# Side-chain requirements of a minibinder for tRNA (guanine-N(7)-)-methyltransferase

## The starting design and its pose

The starting design was a 63-residue minibinder, with an acidic N-terminal loop and three helices, modelled against a largely loop-built surface of tRNA (guanine-N(7)-)-methyltransferase.

Target sequence: MTPDQPHDDPLRRPAHDRPPAPNGRPSSGVRTFTPRWRSSPLTDERMAALMPRYGVESQRLDEAARARIYGRVAPFVLEIGSGHGAAARAYAAAHPEHDVLAVEVHVPGIARMLAAADEEGLTTLRVHRGDALDLLHYAVPDGSLQAVHLFFPDPWPKARHAKRRFVQQHTLDLFARRLRPGGHVLVATDHELYAQHVREQLAEHGGYEVVEGERPSWRPTDGFEDKGTRAGRVIHELRLTPRGRG

Starting binder sequence: DFDDDEDDDQEDDAKEILIYVYHKLRYYGYPEEFVEKTLEYLKSLPFKEQIEFFKRIFRDFNR

Predicted structure:
């Protein structure tokens, strides 16, 4: 339900179905704020200009495809849920010898990431607009990934919602198959319960060596991490390396 | 499973919706004022409308 607003101002929405005010507070039938995060003219312009060069359509990402996309075959890194791309851009800048694919569904976030990547001259970063599990299941060949980056996934703190957390037995199995020998998963979270969930999943799974450590020096702190750290949250950093079978 | 009306604790579900929305907007770099106003807006809605809001944002940000 949407009021009035012709603009992409996230602060406007029309009123409907107004609940009674508790404790005698006045109520009105008119709302003046409705959040919006859909495309804007700037977002549309950025997507049209940049997706043809930086976008990767659904396809099998074997070495031939990656040679066409990146102009070479190099260590292949997947960032899941890149947001507006701060970590993926920083990684691509710090590791120009790696090819990076960011997977994201949120169009304004993709547009912002690509605008920044283009300004920064990041020729080894690409984006896939789509579902990360679909990509891992149907596009990423076994043994092809140098690393998977999973930074600040949705926390889902209630126990009954634990199945929504990205790290599960089946996704740990999937990562292990898609990673090359010696490849790894990096997980970062500022939610204690999520970190405990990851540790529990890894203990139950048994197929990974796990090192907890410090934030990688290449990952920037500005924005999301900075606000969490200033609020006193501890960031948990986990490196997961599949054990060899056998 | 926020759309499961058989959940006995609407207050806890409402809190988790707020946590989800907060996390997403922060992660995507939306201005702090926008995030705060969005949470205030969401708190002002009846629970059923909070669920519909969540379904929209989940669809838009799901990964």
């Amino acid at each position: 339900m949407t009021p009035d607003q012709p603009h992409d101002d996230p602060l406007r929405r029309p009123a409907h179905d107004r609940p009674p005010a508790p404790n005698g507070r006045p109520s009105s039938g008119v709302r003046t704020f409705t959040p919006r995060w859909r495309s804007s003219p700037l977002t549309d312009e950025r997507m049209a200009a940049l997706m043809p060069r930086y976008g990767v359509e659904s396809q099998r990402l074997d070495e031939a495809a990656r040679a066409r996309i990146y102009g070479r075959v190099a260590p292949f890194v997947l960032e899941i849920g890149s947001g507006h791309g701060a970590a993926a851009r920083a990684y691509a800048a710090a590791h120009p010898e790696h090819d990076v694919l960011a997977v994201e569904v949120h169009v304004p976030g993709i547009a912002r990431m690509l605008a920044a990547a283009d300004e920064e001259g990041l020729t080894t970063l690409r984006v896939h607009r789509g579902d990360a599990l679909d990509l891992l299941h149907y596009a990423v060949p076994d043994g092809s990934l140098q690393a998977v980056h999973l930074f600040f996934p949705d926390p889902w703190p209630k126990a009954r919602h634990a199945k929504r957390r990205f790290v599960q037995q089946h996704t740990l199995d999937l990562f292990a198959r898609r990673l090359r020998p010696g490849g790894h998963v990096l997980v970062a979270t500022d939610h204690e319960l999520y970190a405990q969930h990851v540790r529990e999943q890894l203990a139950e799974h048994g197929g990974y060596e796990v090192v907890e450590g410090e934030r990688p020096s290449w990952r920037p702190t500005d924005g999301f991490e900075d606000k969490g750290t200033r609020a006193g949250r501890v960031i948990h950093e986990l490196r997961l390396t599949p054990r060899g079978r056998g | 499973d926020f759309d499961d009306d058989e959940d006995d604790d609407q207050e806890d579900d409402a809190k988790e919706i707020l946590i989800y929305v907060y996390h997403k907007l922060r992660y995507y770099g939306y201005p702090e004022e926008f995030v705060e106003k969005t949470l205030e807006y969401l708190k002002s809605l009846p629970f059923k409308e909070q669920i519909e809001f969540f379904k929209r944002i989940f669809r838009d940000f799901n990964r």

Helix 1 of the binder ran from the target's basic K158 and R160, past F152 and F224, to G81, G83 and E104. Helices 2 and 3 lay against target P35 and W37, and helix 3 also reached H106 and W156. All structures and binding changes described here were computed, and none was measured in the laboratory. Each candidate carried one mutation and was compared with the parent, meaning the best design up to that point.

## The surface around target H106 and W37

The first candidate, Y28F, removed the hydroxyl from a helix 1 tyrosine that lay against target G83, E104, H106 and G109 and hydrogen-bonded to E104. Predicted binding was about level with the parent's, and Y28 stayed. Phenylalanine kept the same packing, lost the E104 bond and showed a backbone hydrogen bond with target R112, suggesting that the hydroxyl was dispensable.

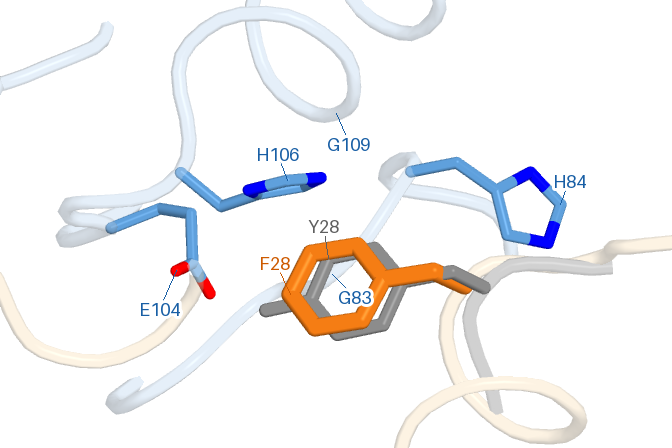
Y28F beside target G83, E104, H106 and G109, with the old side chain in gray, the new one in orange and target residues in blue. The close-ups each come from a single predicted structure, whose polar contacts are dashed; the text goes by what most predictions agree on, which may be fewer bonds.

In helix 2, T38M replaced a threonine resting on target P35. The mutation probably impaired binding, according to the prediction, and was set aside. No reliable pose emerged, so contacts could not explain the result.

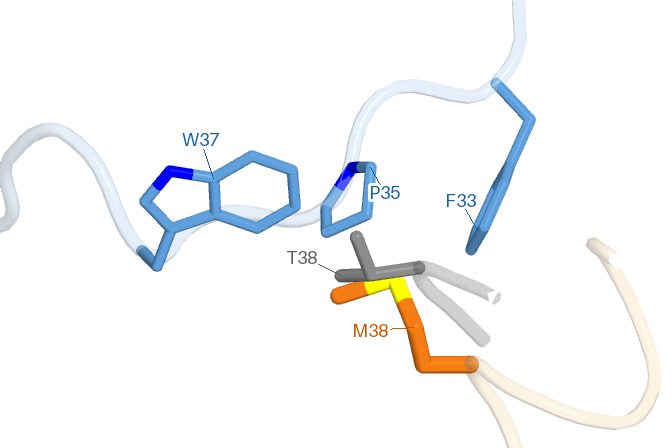
T38M with target F33, P35 and W37.

F61L exchanged a helix 3 phenylalanine, in contact with target W37 and H106, for leucine. This variant was predicted to be a weaker binder than the parent and was dropped. Its pose was also uncertain, leaving only the conjecture that a flat ring suited these two aromatic neighbours better than a branched chain.

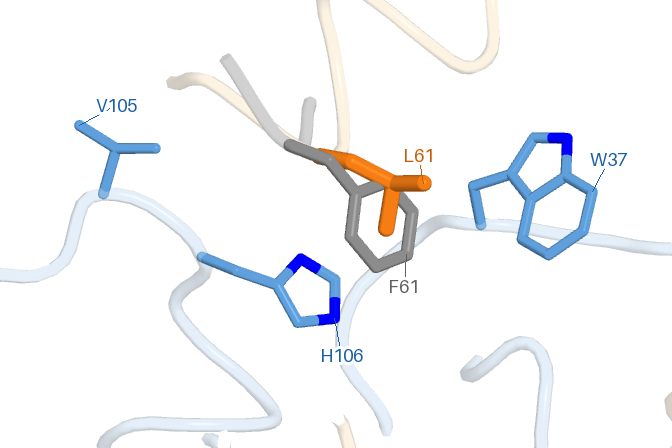
F61L with target W37, V105 and H106.

## Helix 1 and the facing target loops

Y27K put a flexible, positively charged side chain in place of a tyrosine that touched target G81, S82, G83, F152 and F224 and hydrogen-bonded to the backbones of G81 and F151. Its computed effect was to improve binding greatly, and it became the parent. Lysine kept both bonds and the G83 contact, added a bond to the F152 backbone, and paired its main chain with that of target H84. Elsewhere, binder Y22 and E32 met target F224 as H23 left it, and binder R26 formed a salt bridge with target D190. An amine suits backbone carbonyls, but the gain may have come from removing a bulky, rigid ring and letting the helix settle.

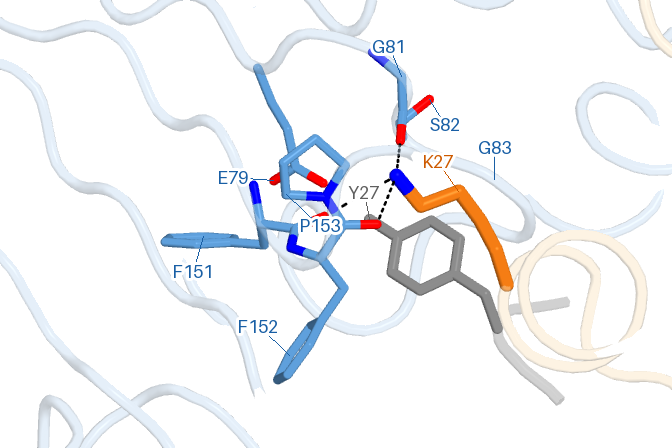
Y27K among target G81, S82, G83, F151 and F152.

Near the start of helix 1, D13G removed an aspartate that formed salt bridges with target K158 and R160. For predicted binding this was harmful, and D13 was retained. Glycine only grazed K158, and binder D12 and E16 lost packing against the same target loop. New salt bridges from binder D1 and D5 to target R164 and R160 apparently could not replace a well-placed carboxylate. Glycine may also have loosened the helix.

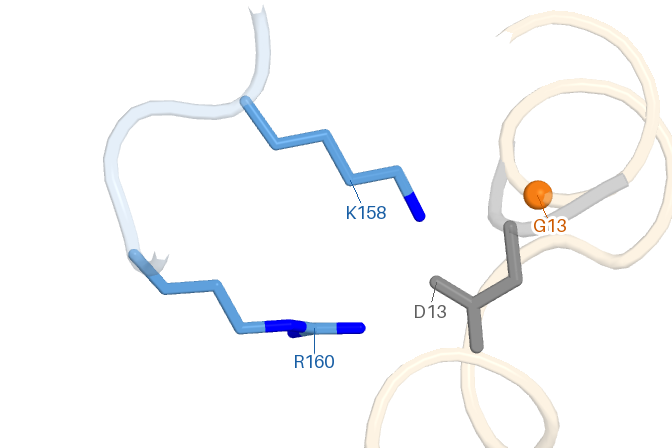
D13G with target K158 and R160.

D13H placed an imidazole at the same position, where aspartate paired with both basic residues. Modelled binding went down, and the parent stood. Histidine hydrogen-bonded to target R160 but made neither salt bridge, and binder D12 and E16 again lost packing. A polar contact alone seemed a poor substitute for the aspartate's hold on this loop.

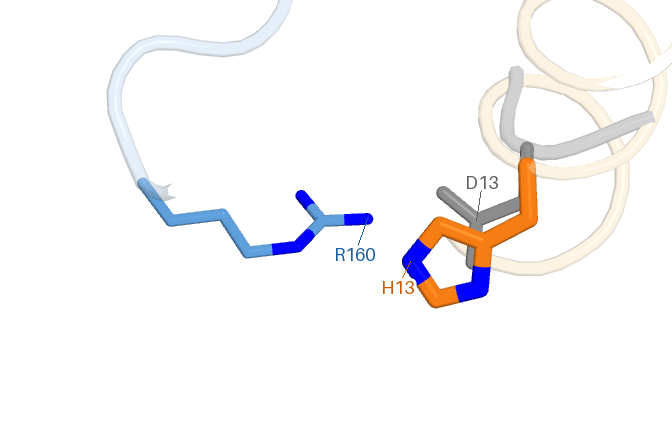
D13H with target R160, the old binder superposed on the new pose.

Further along the helix, Y22D replaced a tyrosine lying on target F224 with a short acid. The prediction indicated that this probably improved binding, and the mutation was carried forward with Y27K. D22 formed a salt bridge with target R230, and binder H23 returned to F224 as E32 left it. Binder R26 traded its D190 bridge for a bond to the target G223 backbone, while K27 lost its bond to F152. Because R26 now lay near R230, the acid plausibly helped by both pairing with the target and offsetting the neighbouring positive charges.

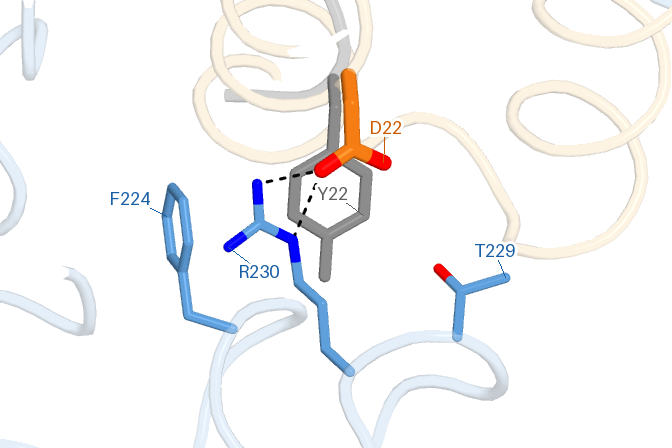
Y22D with target F224, T229 and R230.

## Helix 3 and the binder's N-terminal loop

I57F introduced a ring where a helix 3 isoleucine leaned on target W37. The variant was predicted to bind about as well as the parent and was not adopted. Phenylalanine still touched W37. Helix 1 gained contacts with target D154 and F152 while helix 2 lost contact with L11, an apparently even exchange.

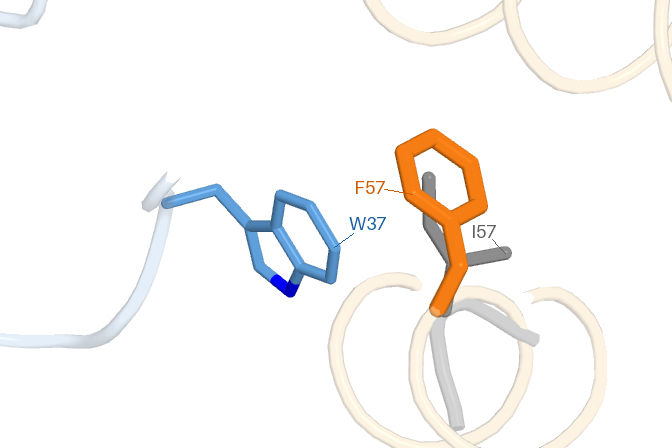
I57F with target W37.

D8K reversed the charge of a binder loop residue that had no persistent partner on the target. It did essentially nothing to computed binding, and D8 remained. Lysine found no lasting partner either, which probably explained the indifference, although a distant main-chain bond between binder R63 and target V107 disappeared.

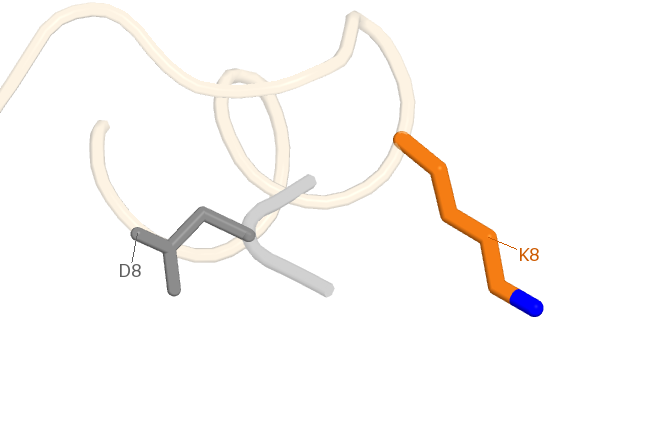
D8K, the old binder superposed on the new pose, with no target residue near enough to draw.

I57W replaced the isoleucine beside target W37 with tryptophan. For predicted binding this was severely harmful, and it was rejected. The indole made no stable target contact. Binder F54 separated from target W156, D60 lost its backbone bond with H106 and F34 left L11, despite helix 1 gains at target D154 and F152. Since phenylalanine had been tolerated, tryptophan probably exceeded the available space and disturbed the seating of helix 3.

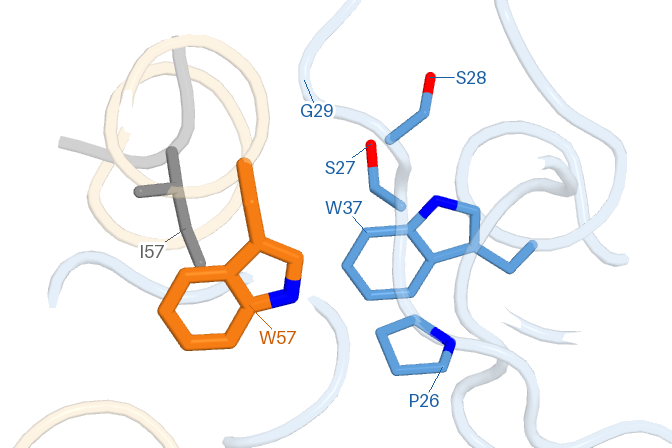
I57W with target P26, S27, S28, G29 and W37.

In the N-terminal loop, D4F substituted phenylalanine for an aspartate that lacked any consistent target contact. Predicted binding rose, and this candidate became the parent, retaining Y22D and Y27K. F4 settled against target H161 and the pose shifted. Binder F2 gained packing on target W156 and a backbone bond with H161, and binder D1 gained one with R164, while helix 2 gave up contacts with target P10, L11 and F33. The ring seemed to anchor a previously loose segment.

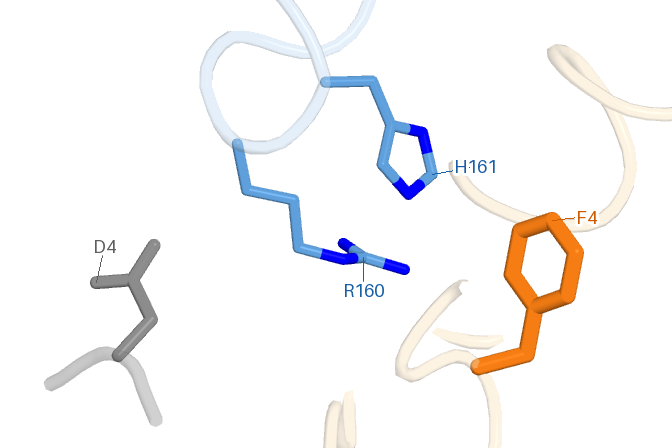
D4F with target R160 and H161, the old binder superposed on the new pose.

## Helix 2 against target R36 and W37

F34Y added a hydroxyl to a binder ring that rested on target R36 and W37. As modelled, it probably made no difference to binding, and it was not kept. Tyrosine preserved that packing and hydrogen-bonded to the backbones of target T34 and R36. Other binder residues gained contacts with target F33 and W37 and lost them with P10 and L11. The new bonds may only have repaid the cost of taking polar groups out of water.

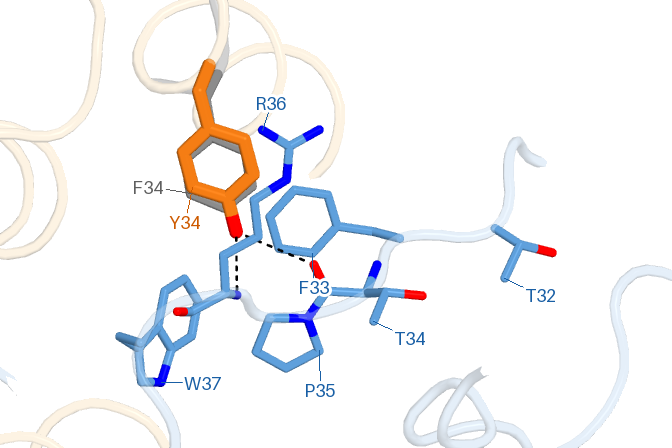
F34Y beside the target segment from T32 to W37.

## The target loop from W156 to H161

E16M replaced a helix 1 glutamate that lay against target P157, K158 and H161 and hydrogen-bonded to H161 and the K158 backbone. The variant was predicted to be about as effective a binder as the parent, which was retained. Methionine kept the P157 and K158 packing without either bond. Binder F4 also lost contact with H161, and K27 its main-chain bond to target H84. Nonpolar contact therefore appeared sufficient at position 16.

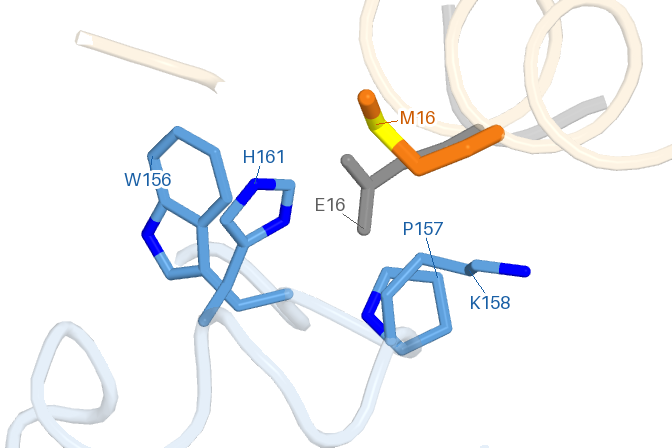
E16M with target W156, P157, K158 and H161.

D13E lengthened by one methylene the binder acid that bridged target K158 and R160. Its effect was to reduce predicted binding, so aspartate stayed. Both salt bridges survived, but binder F4 and E16 no longer packed against target H161. Binder Y30 also lost its bond to target R36, while helix 2 gained contacts at F33 and P35. Together with the glycine and histidine variants, this suggested that position 13 needed the aspartate's short reach as well as its charge.

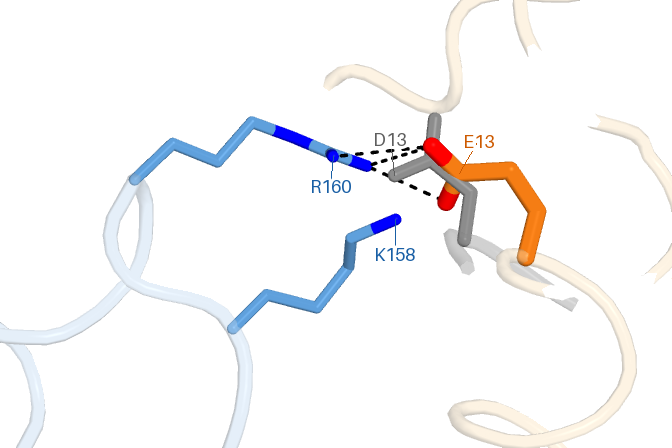
D13E with target K158 and R160.

In helix 3, F54L changed a phenylalanine that contacted target W156 to leucine. This was detrimental to computed binding and was discarded. Leucine had no lasting target contact, and the pose shifted: binder L25 left target W37 and Y30 left R36, while helix 2 picked up F33 and P35. The phenyl ring probably supplied the reach to W156 that helped hold the binder's orientation.

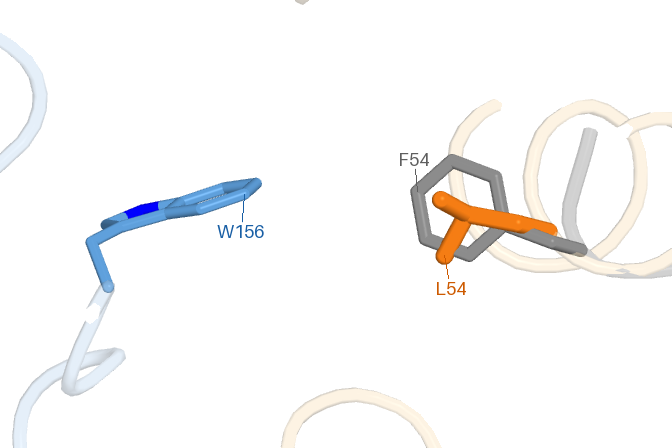
F54L with target W156.

## The pocket at target G81 and F151

K27L put leucine in place of the binder lysine, which hydrogen-bonded to the backbones of target G81 and F151, touched G83 and F224, and shared a main-chain bond with H84. Predicted binding was flat relative to the parent, and lysine was kept. Leucine preserved the packing and the H84 bond without any side-chain hydrogen bonds. The earlier gain from Y27K thus probably owed more to removing tyrosine than to adding a charge.

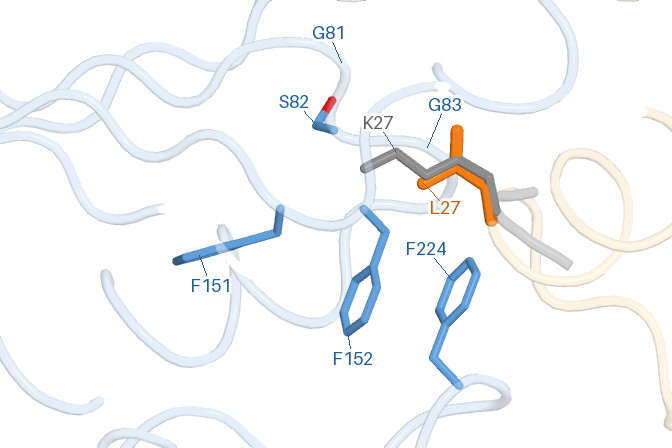
K27L among target G81, G83, F151, F152 and F224.

## The interface as a whole

The highest-ranked design combined D4F, Y22D and Y27K. It was predicted to bind far better than the starting design, and its interface was modelled with confidence.

Final binder sequence: DFDFDEDDDQEDDAKEILIYVDHKLRKYGYPEEFVEKTLEYLKSLPFKEQIEFFKRIFRDFNR

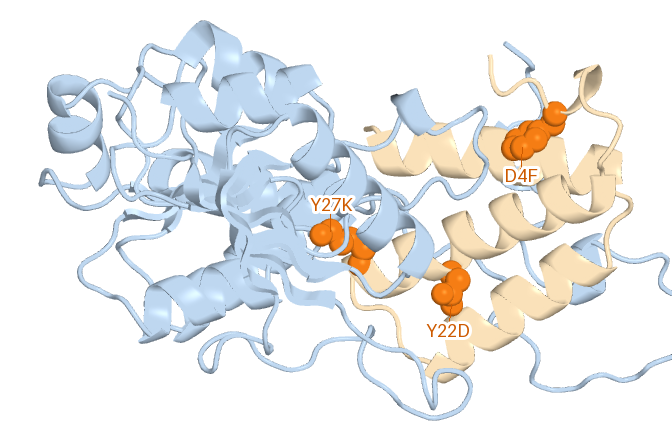
The final complex, with the target in pale blue, the binder in pale orange and side chains that differ from the start as orange spheres.

Along helix 1, the predictions favored aspartate at binder position 13 against target K158 and R160, aspartate at 22 against R230, and a non-aromatic side chain, lysine or leucine, at 27 beside G83. Outside that helix they favored phenylalanine at binder position 4 against target H161, at 54 against W156, and at 61 against W37 and H106. Position 57 accepted isoleucine or phenylalanine beside target W37. Side-chain hydrogen bonds at binder positions 16, 28 and 34 appeared optional where packing persisted, and charge at position 8 mattered little.

The binder choices that the predictions disfavored were tyrosine at 22 or 27, tryptophan at 57, methionine at 38, leucine at 54 or 61, and glycine, histidine or even glutamate at 13. Overall, they favored short acids facing this target's basic loops, phenyl rings facing its tryptophans and histidines, and side chains sized to fit their sites.